Side chains at the interface between a minibinder and a monooxygenase

The starting design is an 83-residue minibinder that lays its strands against a helical stretch of its target and the loop that follows. The target is an antibiotic biosynthesis monooxygenase from Euzebyales, or possibly one domain of it.

Target sequence: MAFGRIVFYPGGTEAQYQAVIDEIGPAFSDVPERIFHTAGASDGGWLMVIIWTSKEAFQRWAQEHIVPAHQRAGERGWQSQPETTDFETLHVLT

Starting binder sequence: MIKDVEATFENKVLSLYTKVDKLPKRASDVLDKNSDYFKKLIEENKELLEQYKKAKYIQVVVQGLDENGEEDLGMDLFKKEKN

The predicted pose of the binder on its target:
Amino acid sequence: MAFGRIVFYPGGTEAQYQAVIDEIGPAFSDVPERIFHTAGASDGGWLMVIIWTSKEAFQRWAQEHIVPAHQRAGERGWQSQPETTDFETLHVLT
Amino acid sequence: MIKDVEATFENKVLSLYTKVDKLPKRASDVLDKNSDYFKKLIEENKELLEQYKKAKYIQVVVQGLDENGEEDLGMDLFKKEKN
Repeated sequence: MAFGRIVFYPGGTEAQYQAVIDEIGPAFSDVPERIFHTAGASDGGWLMVIIWTSKEAFQRWAQEHIVPAHQRAGERGWQSQPETTDFETLHVLT
Repeated sequence: MIKDVEATFENKVLSLYTKVDKLPKRASDVLDKNSDYFKKLIEENKELLEQYKKAKYIQVVVQGLDENGEEDLGMDLFKKEKN
């Protein structure tokens, strides 16, 4: 079983998402513990669904890469608190 | 219970790192539930006070136990309230 998280940023935009991804840089790619990542505009905000091999793997990666990326992006990044839902996934088809 | 607050500041984002016994549902709840503690900490530290004054955003990074008793990490980023 794998760890899933739905993240929604009310009012979030593609530009804000891209700014944060840009500041993560090369670390965003080739992450063995990432199973699935998708993101897009939804309902006046930005919706993401992630699936990782474990919650601990995601949290370590997020602390190492996402936290500093938010700082580096500054005003270019997110302007609101995300709404999150965690789930345990049995079945992933891509 | 808050333990050991650390801070970093870059690009108008003040990041506060702390540990608690049990993670709240939202990492930012640590600030609300401990507002007097954080207010005093900021006021008593000149560098932190200057960073707080300059900050447009607060990022809270909290380590603690989840509802299952396992170590977990929470984070929230939001605009600082104007004073």

The binder's Y17, Q59, V61 and M75 gather around the target's V67, while its T8 and S15 hydrogen bond to the target's Q71. On one side, the binder's D72 forms a salt bridge with the target's K55. On the other, the binder's K12 and K56 pair with E75 in the target's loop. All structures here are predictions, and every change in binding is a computer model's estimate rather than a measurement. Each mutant is built on the best design so far, called the working design, and compared with it.

We begin with L to F at position 73, in the binder's fourth strand, where the leucine rests against the target's Q59 and Q63. Predicted binding is stronger, and the mutant becomes the working design. The phenylalanine keeps those neighbors and also reaches the target's A62 and V67, while the binder's M75 shifts from the target's A62 to I66. The larger ring probably helps by covering more nonpolar surface on the helix.

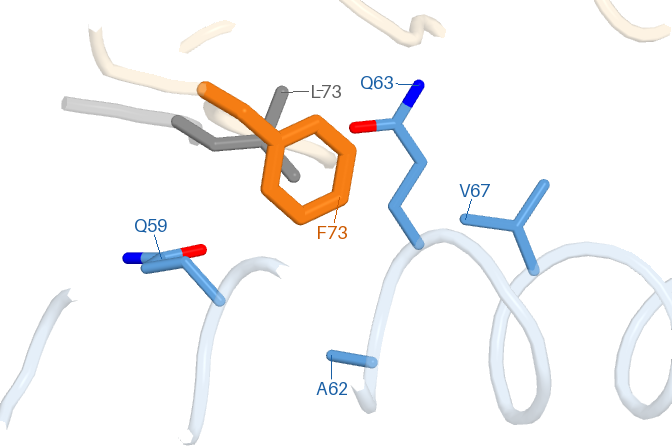
L to F at position 73, with the old side chain in gray, the new one in orange and the target's Q59, A62, Q63 and V67 in blue. In every panel, a dashed line is a polar contact in that particular model; the discussion ignores those that don't recur across predictions.

Next is D to M at position 76, on the same strand. The aspartate only grazes the target's Q81. This mutant has weaker predicted binding and is set aside. Methionine does settle against Q81, but the binder's Y57 loses its hold on the target's Q79, and the binder's N11 loses a hydrogen bond to the backbone of the target's Q71. The local gain seems not to pay for the rearrangement around it.

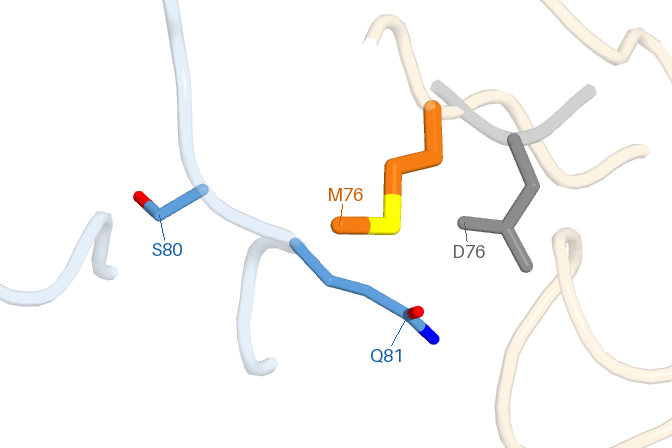
D to M at position 76, shown with the target's S80 and Q81.

Now consider Q to L at position 59, in the binder's third strand. This glutamine lies against the target's V67 and hydrogen bonds to both the V67 backbone and the target's H70. Predicted binding weakens, so the glutamine stays. Leucine touches the target's Q71 instead, and the binder's L77 comes away from H70. A hydrocarbon side chain cannot make the amide's hydrogen bonds, which likely explains the loss.

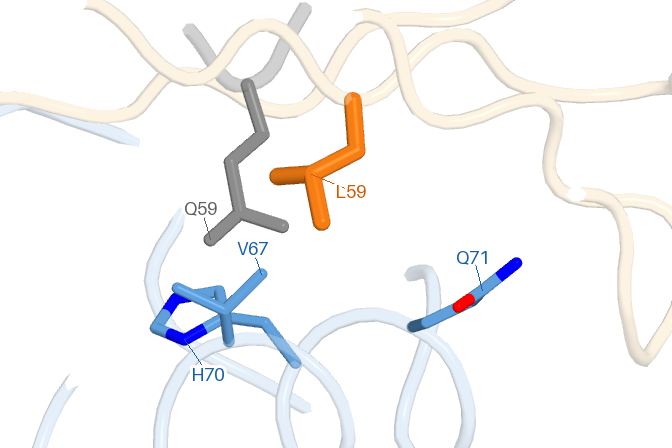
Q to L at position 59, beside the target's V67, H70 and Q71.

On the same strand we have Y to F at position 57. The tyrosine lies against the target's E75 and Q79 and hydrogen bonds to Q79. The model predicts stronger binding, and the substitution is carried forward. Phenylalanine keeps the ring contacts without the hydrogen bond, and the binder's F73 slips off the target's A62. The contacts alone do not explain the gain. One possibility is that the hydroxyl's bond does not repay the cost of partly removing it from water.

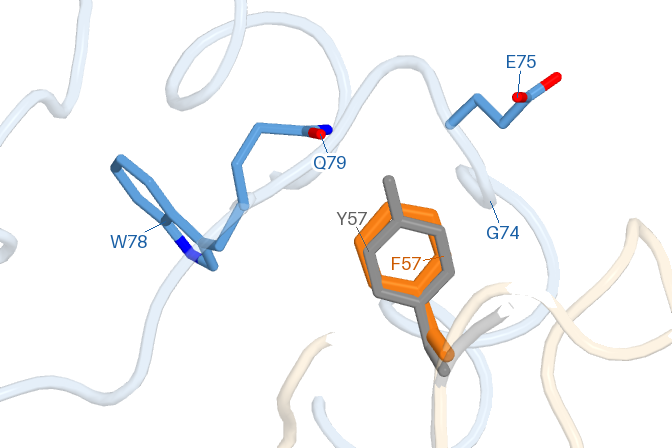
Y to F at position 57, near the target's G74, E75, W78 and Q79.

The next mutant has Q to Y at position 59, replacing the amide that bonds to the target's H70 and V67 backbone. The result is weaker predicted binding, and the working design is unchanged. Tyrosine touches both residues and still hydrogen bonds to H70, but the backbone bond is gone. The binder's Y17 also leaves V67, and its F57 leaves the target's E75. The ring may be too bulky to stand in for glutamine without disturbing its neighbors.

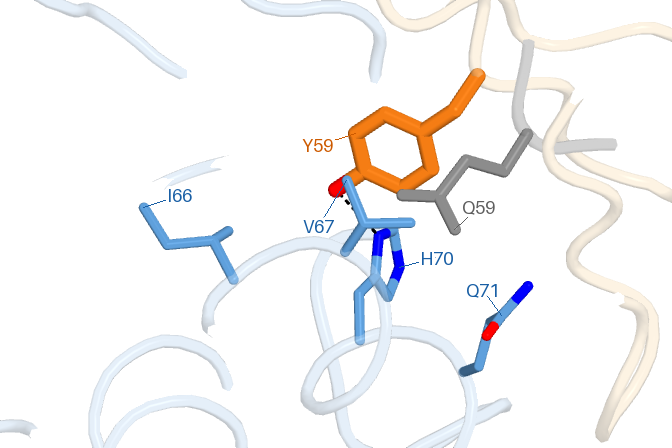
Q to Y at position 59, with the target's I66, V67, H70 and Q71.

Two substitutions now come together, T to I at position 18 and F to I at position 73. The threonine, in the binder's second strand, has no lasting contact with the target. The phenylalanine lies against the target's Q59 and Q63 and bonds to Q59 through its backbone. Predicted binding is stronger, and both substitutions enter the working design.

The binder's I18 also stays clear of the target, while its I73 keeps just the backbone bond. Nearby, the binder's V61 gains the target's Q63, and its M75 moves from the target's I66 back to A62. Isoleucine is well suited to strands and could steady the sheet at either position, but we cannot say which substitution earns the credit.

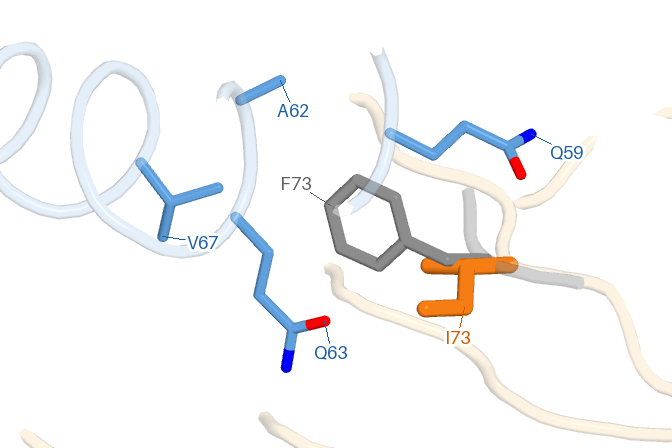
F to I at position 73, facing the target's Q59, A62, Q63 and V67.

Take M to L at position 75, in the binder's fourth strand, where methionine spans the target's A62 and V67. Here predicted binding is much weaker, and methionine is retained. Leucine reaches only V67, and the binder's V61 loses the target's Q63, although its Y17 gains a hydrogen bond to the target's Q71. The shorter, branched side chain may fit less well in this setting, though the change in contacts is modest for so large a drop.

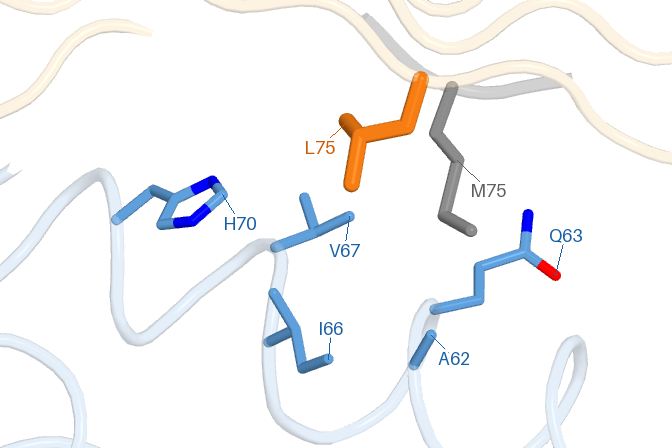
M to L at position 75, against the target's A62, Q63, I66, V67 and H70.

Q to Y at position 59 now returns on the updated working design, whose glutamine still bonds to the target's H70 and V67 backbone. Binding is predicted to be far weaker, and the mutant is dropped. This time tyrosine touches both residues but hydrogen bonds to neither, and new bonds elsewhere do not compensate. Every replacement at this position loses the bond to the V67 backbone, which suggests that glutamine's length and amide group are both needed.

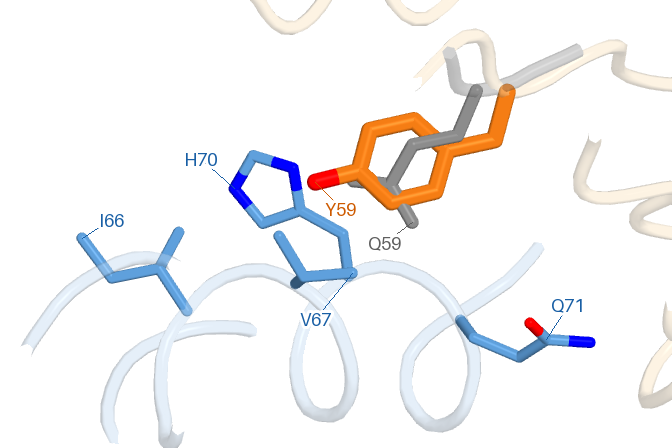
Q to Y at position 59 in the updated design, among the target's I66, V67, H70 and Q71.

We turn to I to G at position 73. The isoleucine's only steady link to the target is a backbone hydrogen bond to Q59. Predicted binding becomes much weaker, so isoleucine remains. The model finds no reliable placement for this mutant, leaving no new contacts to interpret. Glycine could in principle make the same bond, but it removes the side chain and adds flexibility, so it may loosen the strand.

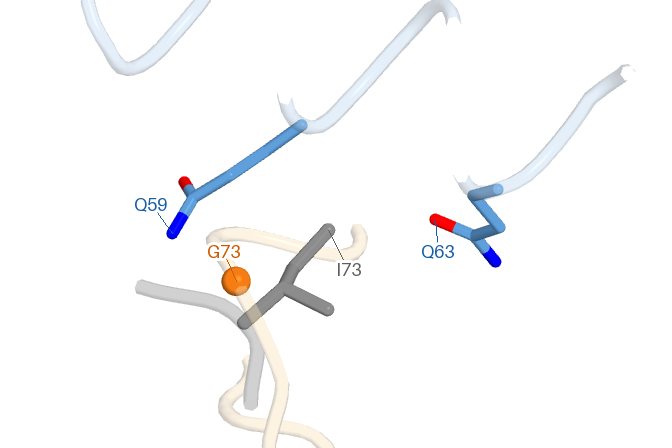
I to G at position 73, with the mutant laid onto the earlier design's pose beside the target's Q59 and Q63.

Further along the strand comes L to Q at position 77, where leucine leans on the target's H70. The mutant is predicted to bind much more weakly and is not kept. Glutamine still touches H70, but the binder's K12 loses its salt bridge to the target's E75, and its K56 no longer lies against that residue. A polar amide probably suits this spot less well than leucine, though the link to the changes at E75 is unclear.

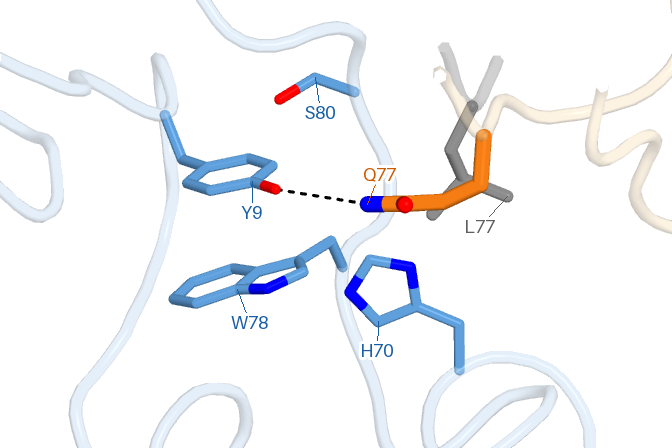
L to Q at position 77, surrounded by the target's Y9, H70, W78 and S80.

The following mutant combines Q to D at position 63 with M to L at position 75. The binder's Q63, in its third strand, has no steady partner on the target, while its M75 touches the target's A62 and V67. Predicted binding is about the same, and neither substitution is adopted. The aspartate makes no lasting contact, and leucine again reaches only V67. This time, however, the binder's V61 keeps the target's Q63, and its I73 gains packing against the target's Q59. These may offset the loss, so the cost of leucine appears to depend on its surroundings.

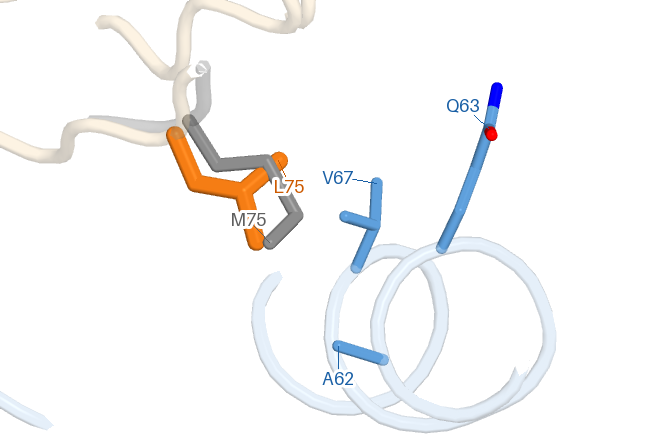
M to L at position 75 in the double mutant, with the target's A62, Q63 and V67.

Next we pair K to D at position 12 with D to E at position 72. The lysine, in a binder loop, forms a salt bridge with the target's E75. The aspartate, in the fourth strand, pairs with the target's K55 and hydrogen bonds to the target's Q59. Together they give weaker predicted binding, and both are discarded. The binder's E72 preserves the aspartate's interactions, whereas its D12 loses touch with the target. Putting a negative charge near E75 is the likelier cause, although neither substitution is tested alone.

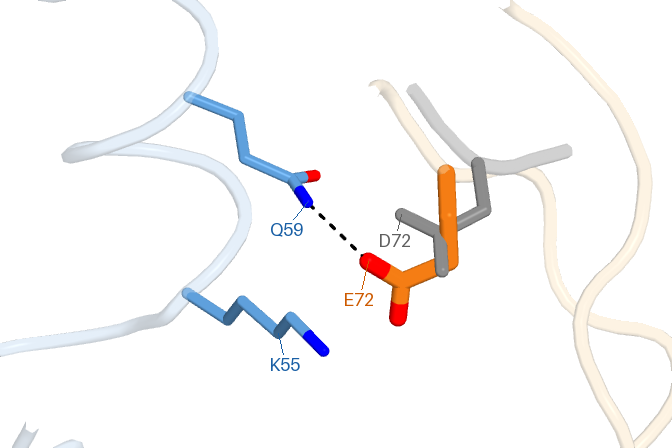
D to E at position 72, opposite the target's K55 and Q59.

Q to D at position 63 is then made by itself, replacing a binder glutamine with no steady target contact. Predicted binding is essentially unchanged, and the working design stands. The aspartate also stays out of contact. Since it brings no evident gain alone, a simple additive benefit is unlikely to explain why leucine at position 75 is tolerated alongside it.

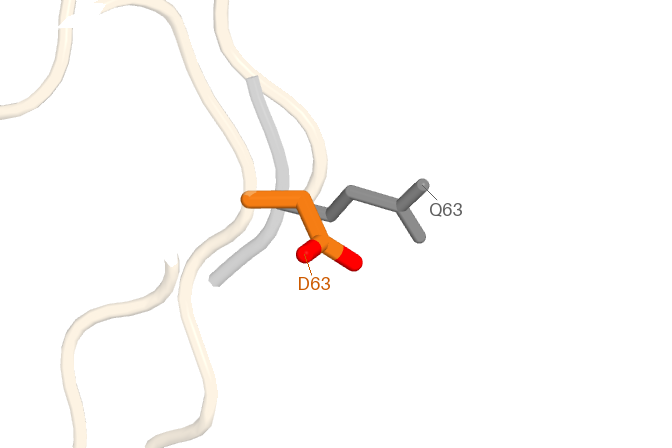
Q to D at position 63, with no target residue close enough to be drawn.

Another pair is E to H at position 10 and D to N at position 72. The glutamate, in the binder's first strand, rests on the target's Q71, and the aspartate engages the target's K55 and Q59. Much weaker binding is predicted, so the mutant goes no further. Histidine keeps the contact with Q71, but asparagine merely brushes the target's E56 and Q59. Asparagine has nearly the shape of aspartate without its charge, so the lost salt bridge is the natural suspect, though histidine may contribute.

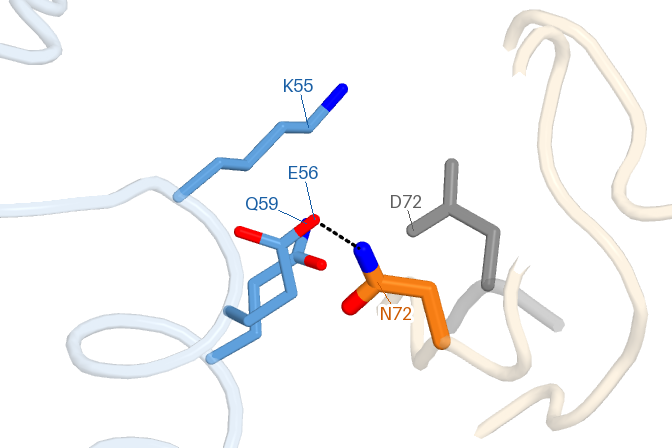
D to N at position 72, near the target's K55, E56 and Q59.

Now take F to R at position 57 together with F to W at position 78. The binder's F57 lies on the target's E75 and Q79, and its F78, in the fourth strand, lies on the target's Q81. Predicted binding is far weaker, and both phenylalanines stay. Arginine hydrogen bonds to the target's Q79 and the backbone of its G74 and W78, but the new tryptophan hardly reaches Q81. The binder's D72 and D76 also lose their hydrogen bonds to the target's Q59 and Q81, respectively. Either substitution could be responsible, and added hydrogen bonds at one spot clearly do not guarantee a better prediction.

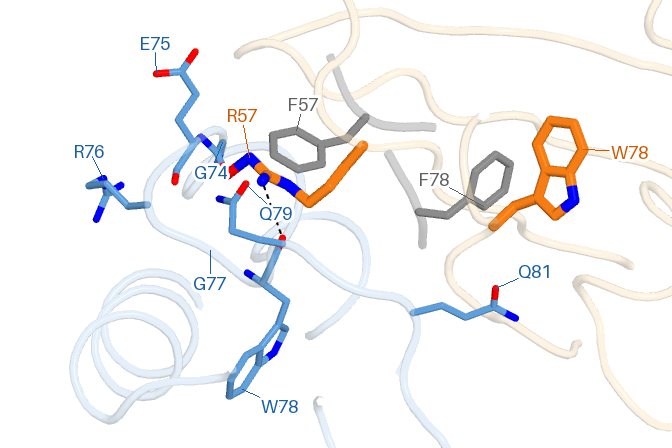
F to R at position 57 and F to W at position 78, along the target's loop from G74 to Q81.

We also have F to W at position 57 with F to D at position 78, replacing the same rings that meet the target's E75, Q79 and Q81. This pair makes predicted binding much weaker and is left behind. Tryptophan keeps the contacts with E75 and Q79, and aspartate both touches and hydrogen bonds to Q81. However, the binder's K12 loses its salt bridge to E75, and its K56 no longer lies against that residue. The larger ring may crowd the lysines, or the new charge may be poorly placed, and this mutant cannot separate the two.

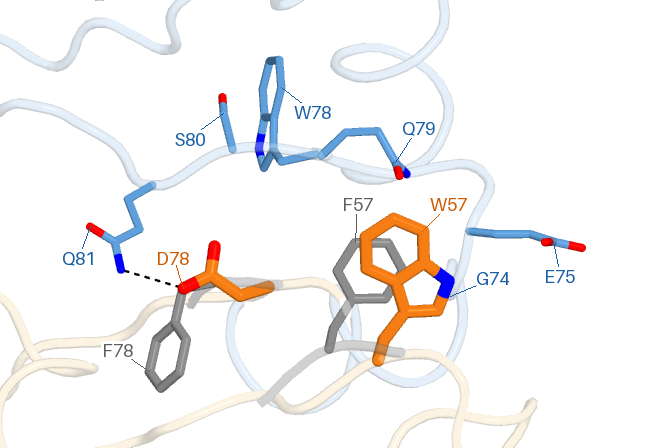
F to W at position 57 and F to D at position 78, with the target's G74, E75, W78, Q79, S80 and Q81.

The best design overall is the working design reached with the two isoleucines. Relative to the start, it carries T to I at position 18, Y to F at position 57 and L to I at position 73, the last by way of phenylalanine. Its predicted binding is much stronger than the starting design's, and its interface is modelled with confidence.

Final binder sequence: MIKDVEATFENKVLSLYIKVDKLPKRASDVLDKNSDYFKKLIEENKELLEQYKKAKFIQVVVQGLDENGEEDIGMDLFKKEKN

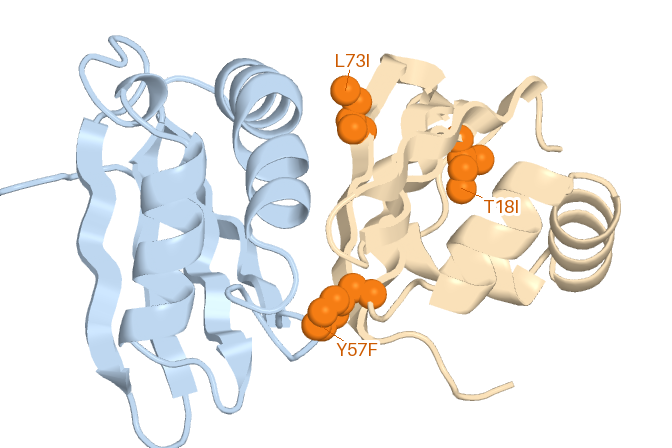
The final complex, with the target in pale blue, the binder in pale orange and the side chains that differ from the start as orange spheres.

For this target, the predictions favor a nonpolar patch on the binder with a well-placed amide among it. Glutamine at binder position 59 bonds to the target's H70 and V67 backbone, and neither leucine nor tyrosine replaces it. Around it, the model prefers leucine to glutamine at position 77, against the target's H70, and methionine is the safer choice at position 75, across the target's A62 and V67. Position 73 does well with a substantial hydrophobic residue, and glycine there is best avoided. The best design pairs isoleucine at 73 with isoleucine at 18, away from the interface.

Toward the edges, the predictions favor phenylalanine over tyrosine at binder position 57, against the target's loop, and aspartate over methionine at 76. Evidence from double mutants is less certain, but it supports keeping phenylalanine at 57 and 78, an acidic residue at 72 facing the target's K55, and lysine at 12 facing the target's E75. Above all, avoid buying a new contact at the expense of these charge pairs or the hydrogen bonds to the target's helix.